# Fitting a nanobody to an acyl carrier protein

How can a binder cover a surface that mixes oily and charged side chains? This largely helical site on the acyl carrier protein of an Omnitrophica bacterium posed that problem, with valines lying beside glutamates and lysines. Burying hydrocarbon is generally favorable, whereas burying a charge without a partner is costly.

Target sequence: MGTKEEVVSLICEVFDVKEDEVNMDVSLYDSLGVDSTEMVELRVAINKKLGINLSQGEISNRHTPNQIIEIVEKKKSS

Starting nanobody: DVQLVESGGGLVQAGGSLGLSCAASGTLGKVISVGWYRQAPGKQREMVATSVSRSILTYADSAKGRFTISRDNAKNTVYLQMNSLKPEDTAVYYCNYLTADEYLELTNYWGQGTQVTVSS

Predicted complex (target, then binder):
């Protein structure tokens, strides 16, 4: 499973939405109404599921899913 | 103040089962994740199973298919059911709560640990 598929799956599970509700190019705040507490849940889910260590603020609800995928990919390569 | 107390450890024959529990008391912030970790002599503490939100479960490869994490929110208790135990599962098992405060800062709480010993 690639990073895109993993991140989208976690977005769907954490926010309880379906894939067709995820707009890859609109921020999570603008598309799904995701708040900062929900982003903490996503960050922790990503870290535990993918075995990486995103710090507070590295992702936010102002990021799009595509931006989050890019951030995660860079973290995996570090 | 938060306290975590693990129980259910002990000595068991290979192939056997044990159920661990971890009761949390005190004022917890928002619980982000719960989990079980273990540490064998001379090794680093490693993840065994975690739960983020209600549905995101992660298991170590060594635990997958044999161990099940669950929780009872009314009792503030998290469980680990361990089946088909092997001598390599011998370790001190620690429960973990990860919580967020009103400023979204994360805190890990750890229990004292419970010994699990699996004999051949």
């Amino acid at each position: 499973m690639g990073t895109k598929e993993e991140v989208v799956s976690l977005i769907c599970e954490v926010f309880d939405v379906k894939e067709d509700e995820v707009n890859m190019d609109v921020s999570l705040y603008d598309s799904l109404g995701v708040d900062s507490t929900e982003m903490v849940e996503l960050r922790v889910a990503i870290n535990k599921k993918l075995g990486i260590n995103l710090s507070q603020g590295e992702i936010s609800n102002r990021h799009t899913p595509n931006q989050i995928i890019e951030i995660v990919e860079k973290k995996k390569s570090s | 103040d938060v306290q975590l107390v693990e129980s259910g450890g002990g000595l068991v024959q290979a192939g056997g089962s044990l159920g661990l529990s971890c009761a949390a008391s005190g004022t917890l912030g928002k619980v982000i994740s719960v989990g079980w970790y273990r540490q064998a002599p001379g090794k680093q503490r490693e993840m065994v199973a975690t739960s983020v939100s209600r549905s995101i479960l992660t298991y170590a490869d060594s635990a997958k298919g044999r161990f099940t994490i669950s929780r009872d929110n009314a009792k503030n208790t998290v469980y680990l059911q361990m089946n088909s135990l092997k001598p390599e599962d011998t370790a001190v098992y620690y429960c973990n709560y990860l919580t967020a405060d009103e400023y979204l800062e994360l805190t890990n709480y750890w229990g004292q640990g419970t010994q699990v010993t699996v004999s051949s």

Numbering runs sequentially along each chain and follows no antibody scheme. All structures and binding outcomes here were computed, and none was measured.

At the start, the binder's first loop, CDR1, met target T37, V40, E41 and V44. CDR2 reached from target L10, E13 and V14 to A45, K48 and K49, while CDR3 lay against target S36, T37, V40 and V44. Each variant was made from and compared with the baseline, the best design up to that point.

## 1. A100M

A100M — predicted call: better. In CDR3, A100 had made no steady contact, whereas methionine reached target T37 and V40. Its long, flexible side chain probably covered nonpolar surface beyond alanine's reach. Elsewhere, binder V52 gained contact with target V44, and binder I32 lost target V40. This variant became the baseline.

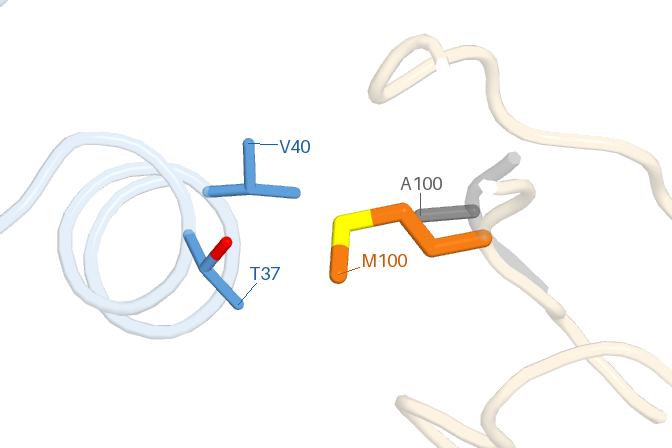
A100M is shown with the old side chain gray, the new one orange, and target T37 and V40 blue. Here and below, any dashes link polar atoms that lie close in one sampled model; only those that persist from model to model count as bonds in the text.

## 2. I56R/L106F

Predicted binding verdict, I56R/L106F in the binder: greatly worsened. I56 in CDR2 had rested against target L10, E13 and V14, and L106 in CDR3 against target V40. The variant could not be placed reliably on the target. The new charge, the larger ring or both could have been responsible.

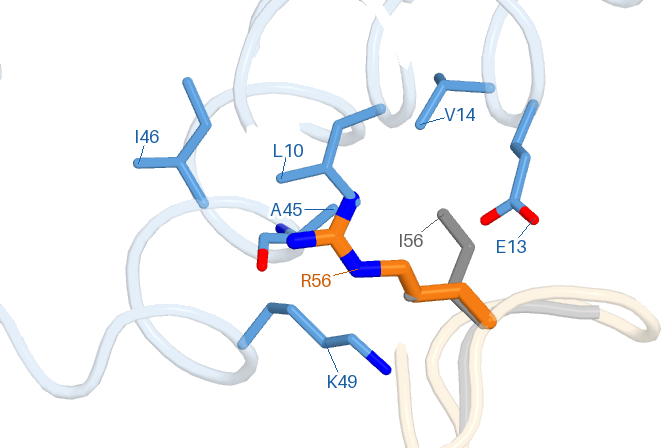
I56R is overlaid on the earlier pose, near target L10, E13 and V14.

## 3. K30T

With K30T engineered into the binder, the target was predicted to find it an essentially unchanged partner. K30 in CDR1 had formed a salt bridge with target E41, while threonine made no lasting contact. The bridge apparently contributed little, as is common for ion pairs exposed to water. The baseline stayed.

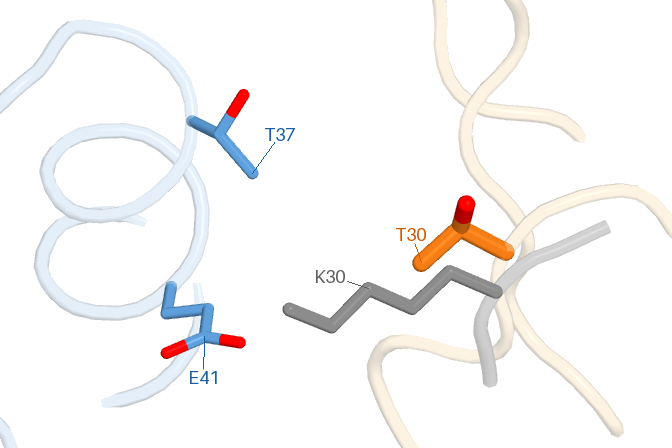
K30T is shown beside target T37 and E41.

## 4. K30R

K30R — computed call: no real difference. Arginine preserved both the positive charge and the bridge to target E41. Together with the threonine result, this suggested a tolerant position, and K30 was retained.

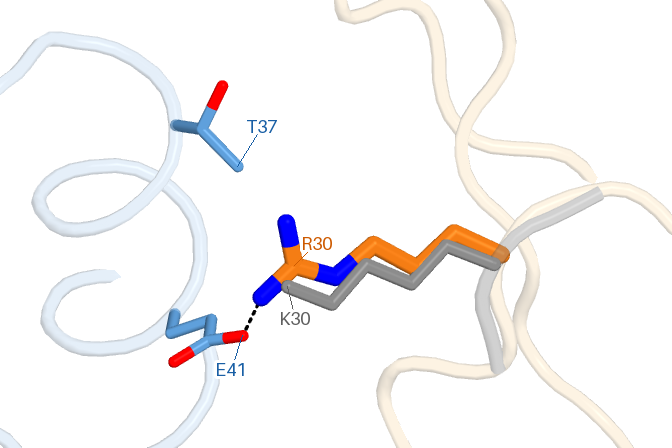
K30R appears with target T37 and E41.

## 5. I56H

Modelled binding verdict, I56H in the binder: sharply worsened. Isoleucine's contacts with target L10, E13 and V14 gave way to an uncertain placement of the whole binder. Here a change at position 56 alone did the damage, perhaps because a flat, polar ring fitted poorly where branched hydrocarbon had sat.

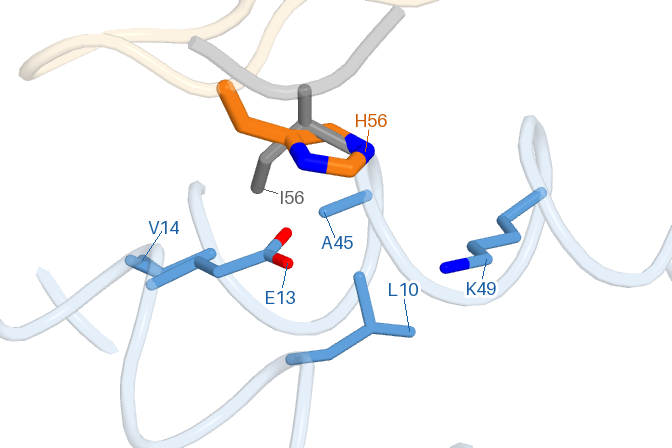
I56H is shown among target L10, E13, V14, A45 and K49.

## 6. I32D

Once I32D was introduced, the target was expected to find the binder a far looser partner. I32 in CDR1 had leaned on target V44, and with aspartate no dependable complex emerged. A carboxylate would probably be costly to bury against valine, and nearby target E41 may have repelled it.

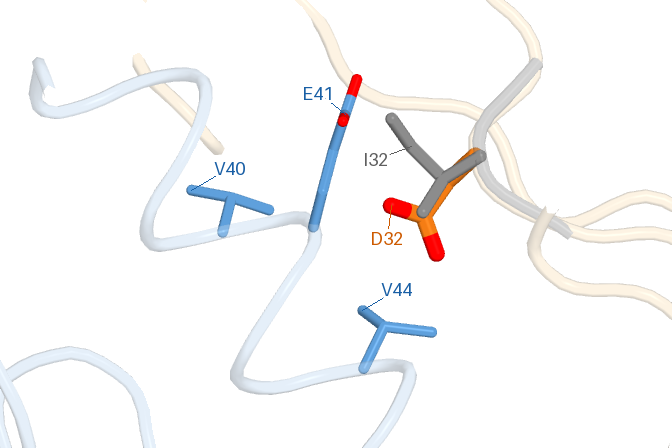
I32D is overlaid on the earlier pose, beside target V40, E41 and V44.

## 7. I32V/T50L

I32V/T50L — predicted call: better. The smaller V32 kept the contact with target V44. In CDR2, T50 had only grazed target K48, but leucine settled against it, plausibly using the hydrocarbon stem of the lysine. Binder L106 also gained target V44. Neither change was tested alone, so the credit could not be divided, and both entered the baseline.

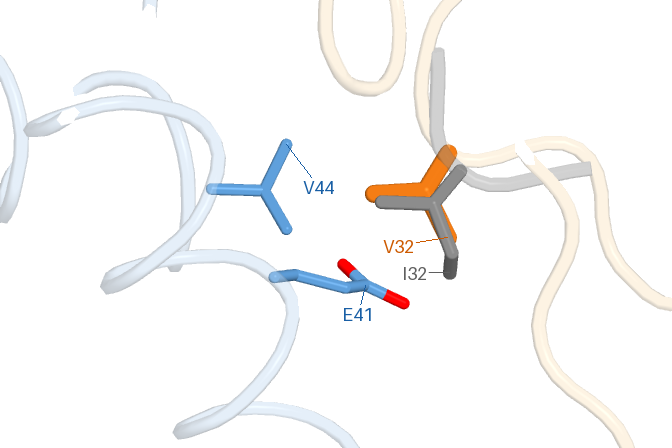
I32V is shown with target E41 and V44.

## 8. L98V

Computed binding verdict, L98V in the binder: greatly worsened. L98 in CDR3 had pressed against target V44, while valine lost that contact and merely brushed target K48. Both side chains are nonpolar, so the loss probably reflected reach and shape: valine is one carbon shorter and branches closer to the backbone.

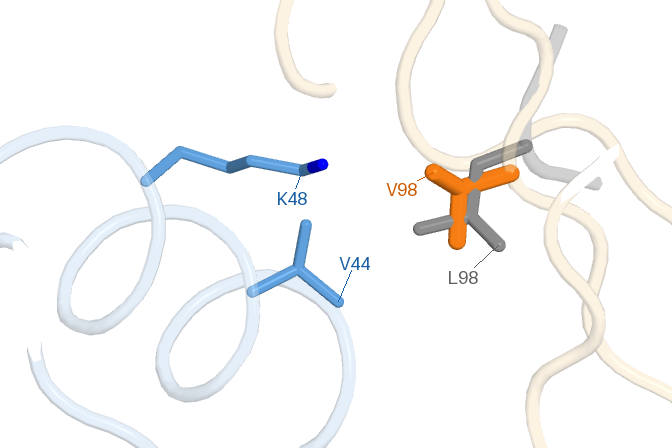
L98V appears beside target V44 and K48.

## 9. S33D

With S33D built in, the binder was predicted to be a looser partner for the target. S33 in CDR1 had lightly touched target V44 and K48. Aspartate formed a salt bridge with that lysine, but binder L106 lost target V44. The new ion pair may not have repaid the cost of dehydrating a charge and disturbing its neighbors.

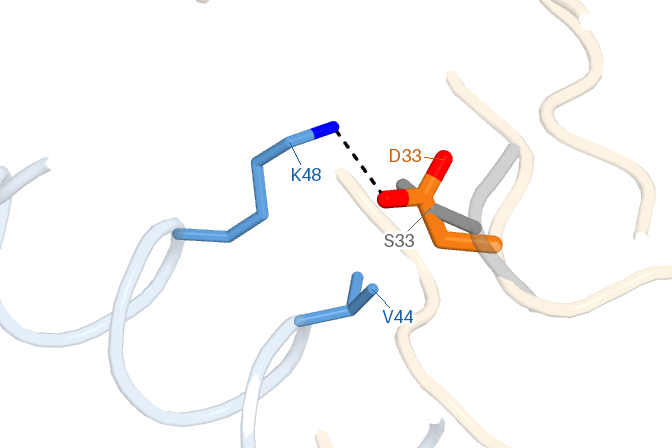
S33D is shown near target V44 and K48.

## 10. L57P

L57P — modelled call: about the same. The backbone of L57 in CDR2 had hydrogen-bonded to target K49, whereas proline made no steady contact. The hydrogen bond from binder framework Y37 to target K48 also disappeared. In possible compensation, binder V32 met target E41, binder S33 met target K48, and binder S53 hydrogen-bonded to target E41. The change was not kept.

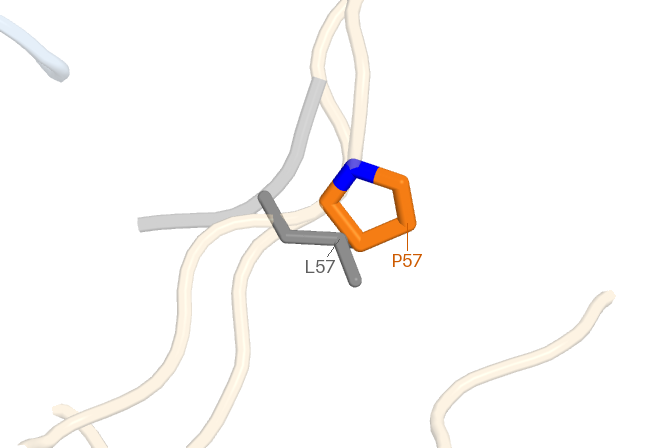
L57P is shown with no target residue close enough to draw.

## 11. L106Y

Given L106Y, the binder was expected to make a much looser partner. L106 had covered target V40 and V44, and the tyrosine variant found no trustworthy position on the target. A rigid ring with a polar tip was probably too large or too hard to bury there. This made L106F a plausible contributor in variant 2, without proving it.

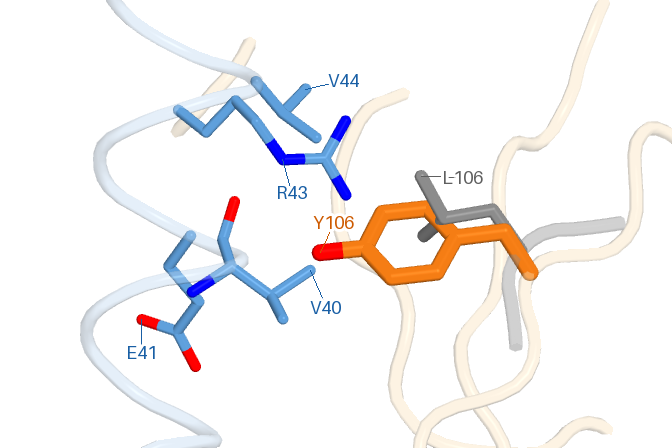
L106Y is overlaid on the earlier pose, with target V40, E41, R43 and V44.

## 12. S53G

S53G — predicted call: little difference. S53 in CDR2 had just skimmed target E41, and glycine held no contact. Binder R54 gained a salt bridge and close contact with target D16, while binder V52 lost target V44. These shifts may have cancelled out, and the baseline stood.

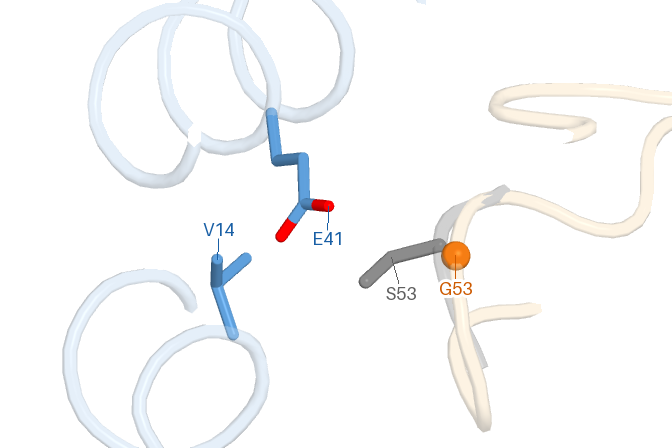
S53G appears with target V14 and E41.

## 13. S53A

Predicted binding verdict, S53A in the binder: about steady. Alanine likewise gave up the faint contact with target E41, which binder V32 now touched. The serine hydroxyl thus seemed dispensable, but neither replacement offered a clear gain, so S53 remained.

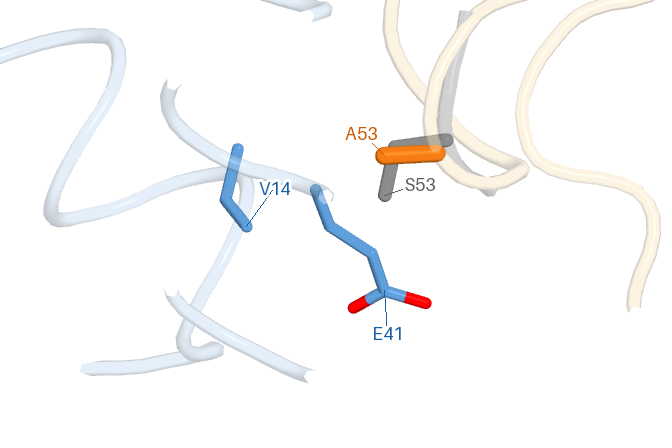
S53A is shown beside target V14 and E41.

## 14. V52L

With V52L engineered into the binder, the target was predicted to find it a tighter partner. V52 in CDR2 had contacted target V44, A45 and K48, and leucine kept only the latter two. Along the loop, however, binder S53 gained contact with target E41, as did binder R54 and I56 with target V14. The longer side chain may have helped by reseating CDR2. This variant became the baseline.

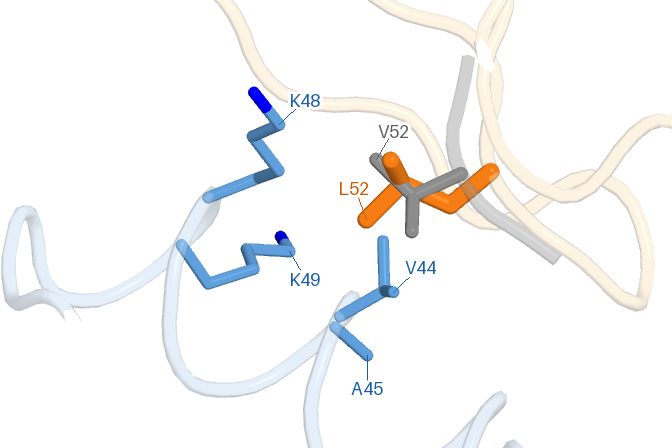
V52L is shown among target V44, A45, K48 and K49.

## 15. S33I

S33I — computed call: far worse. Isoleucine lay firmly against target V44 and K48, which serine had scarcely reached. Yet binder L57 lost its backbone hydrogen bond to target K49, and binder L106 lost target V44. Aspartate had cost that same L106 contact, suggesting that a larger residue at position 33, charged or oily, crowded the interface.

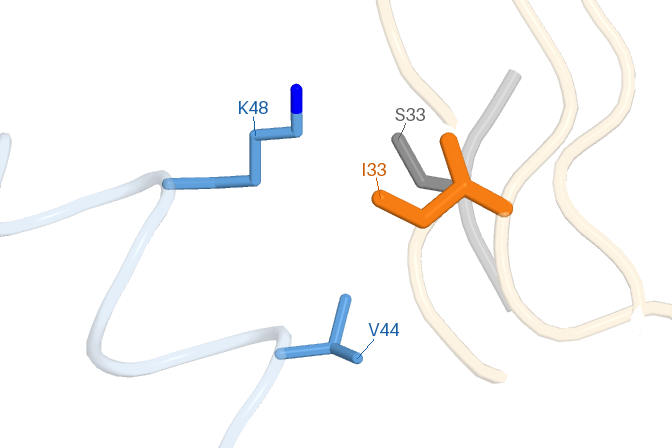
S33I appears next to target V44 and K48.

## 16. R54K

Modelled binding verdict, R54K in the binder: essentially steady. R54 in CDR2 had rested on target V14. Lysine kept that contact and added a hydrogen bond to the same residue's backbone, perhaps merely replacing a bond to water. The change was not carried forward.

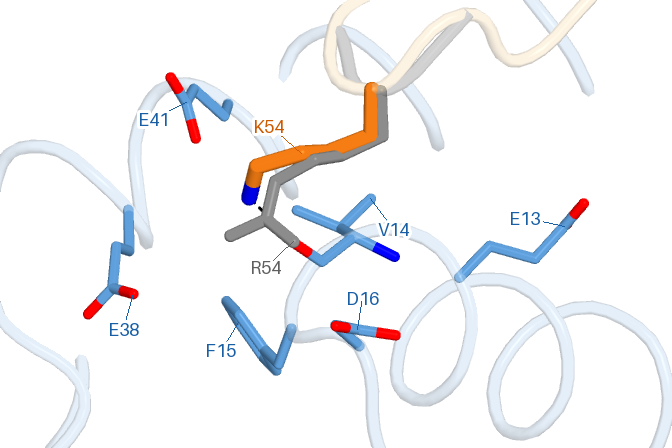
R54K is shown with nearby target residues, including E13, V14, F15 and D16.

## What this target wants from a binder

The best design was variant 14, carrying I32V/T50L/V52L/A100M. It was predicted to be far better than the start, and its interface was modelled with confidence.

Final sequence: DVQLVESGGGLVQAGGSLGLSCAASGTLGKVVSVGWYRQAPGKQREMVALSLSRSILTYADSAKGRFTISRDNAKNTVYLQMNSLKPEDTAVYYCNYLTMDEYLELTNYWGQGTQVTVSS

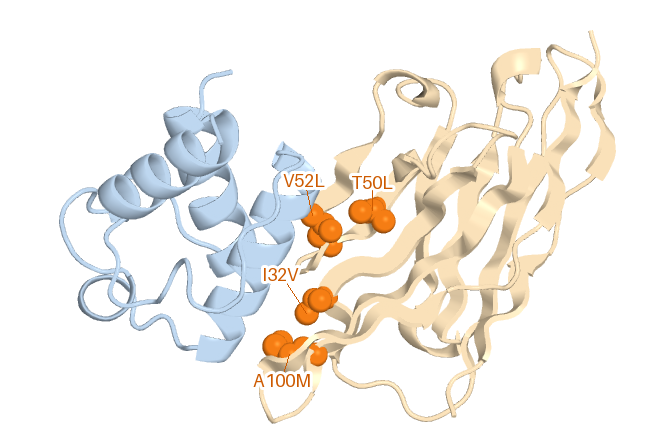
The final complex is shown with the target pale blue, the binder pale orange, and side chains that differ from the start as orange spheres.

The predictions favored nonpolar, non-aromatic side chains of closely matched size. Binder V32, L98 and L106 covered target V44, while binder M100, L104 and L106 covered target V40. Binder L50 and L52 lay against target K48, and binder I56 against target E13 and V14. Reach appeared valuable at positions 52, 98 and 100, whereas position 33 did best as a small serine.

Polar contacts seemed more negotiable. The changes tried at binder positions 30, 53, 54 and 57 made little difference, and an added salt bridge or hydrogen bond did not ensure a gain.

The predictions argued against aspartate at binder position 32, extra bulk at 33, histidine at 56, a shorter side chain at 98 and tyrosine at 106. Arginine at 56 and phenylalanine at 106 were disfavored as a pair. Overall, they favored extending hydrocarbon cover over the target's valines and K48 without dislodging neighboring contacts.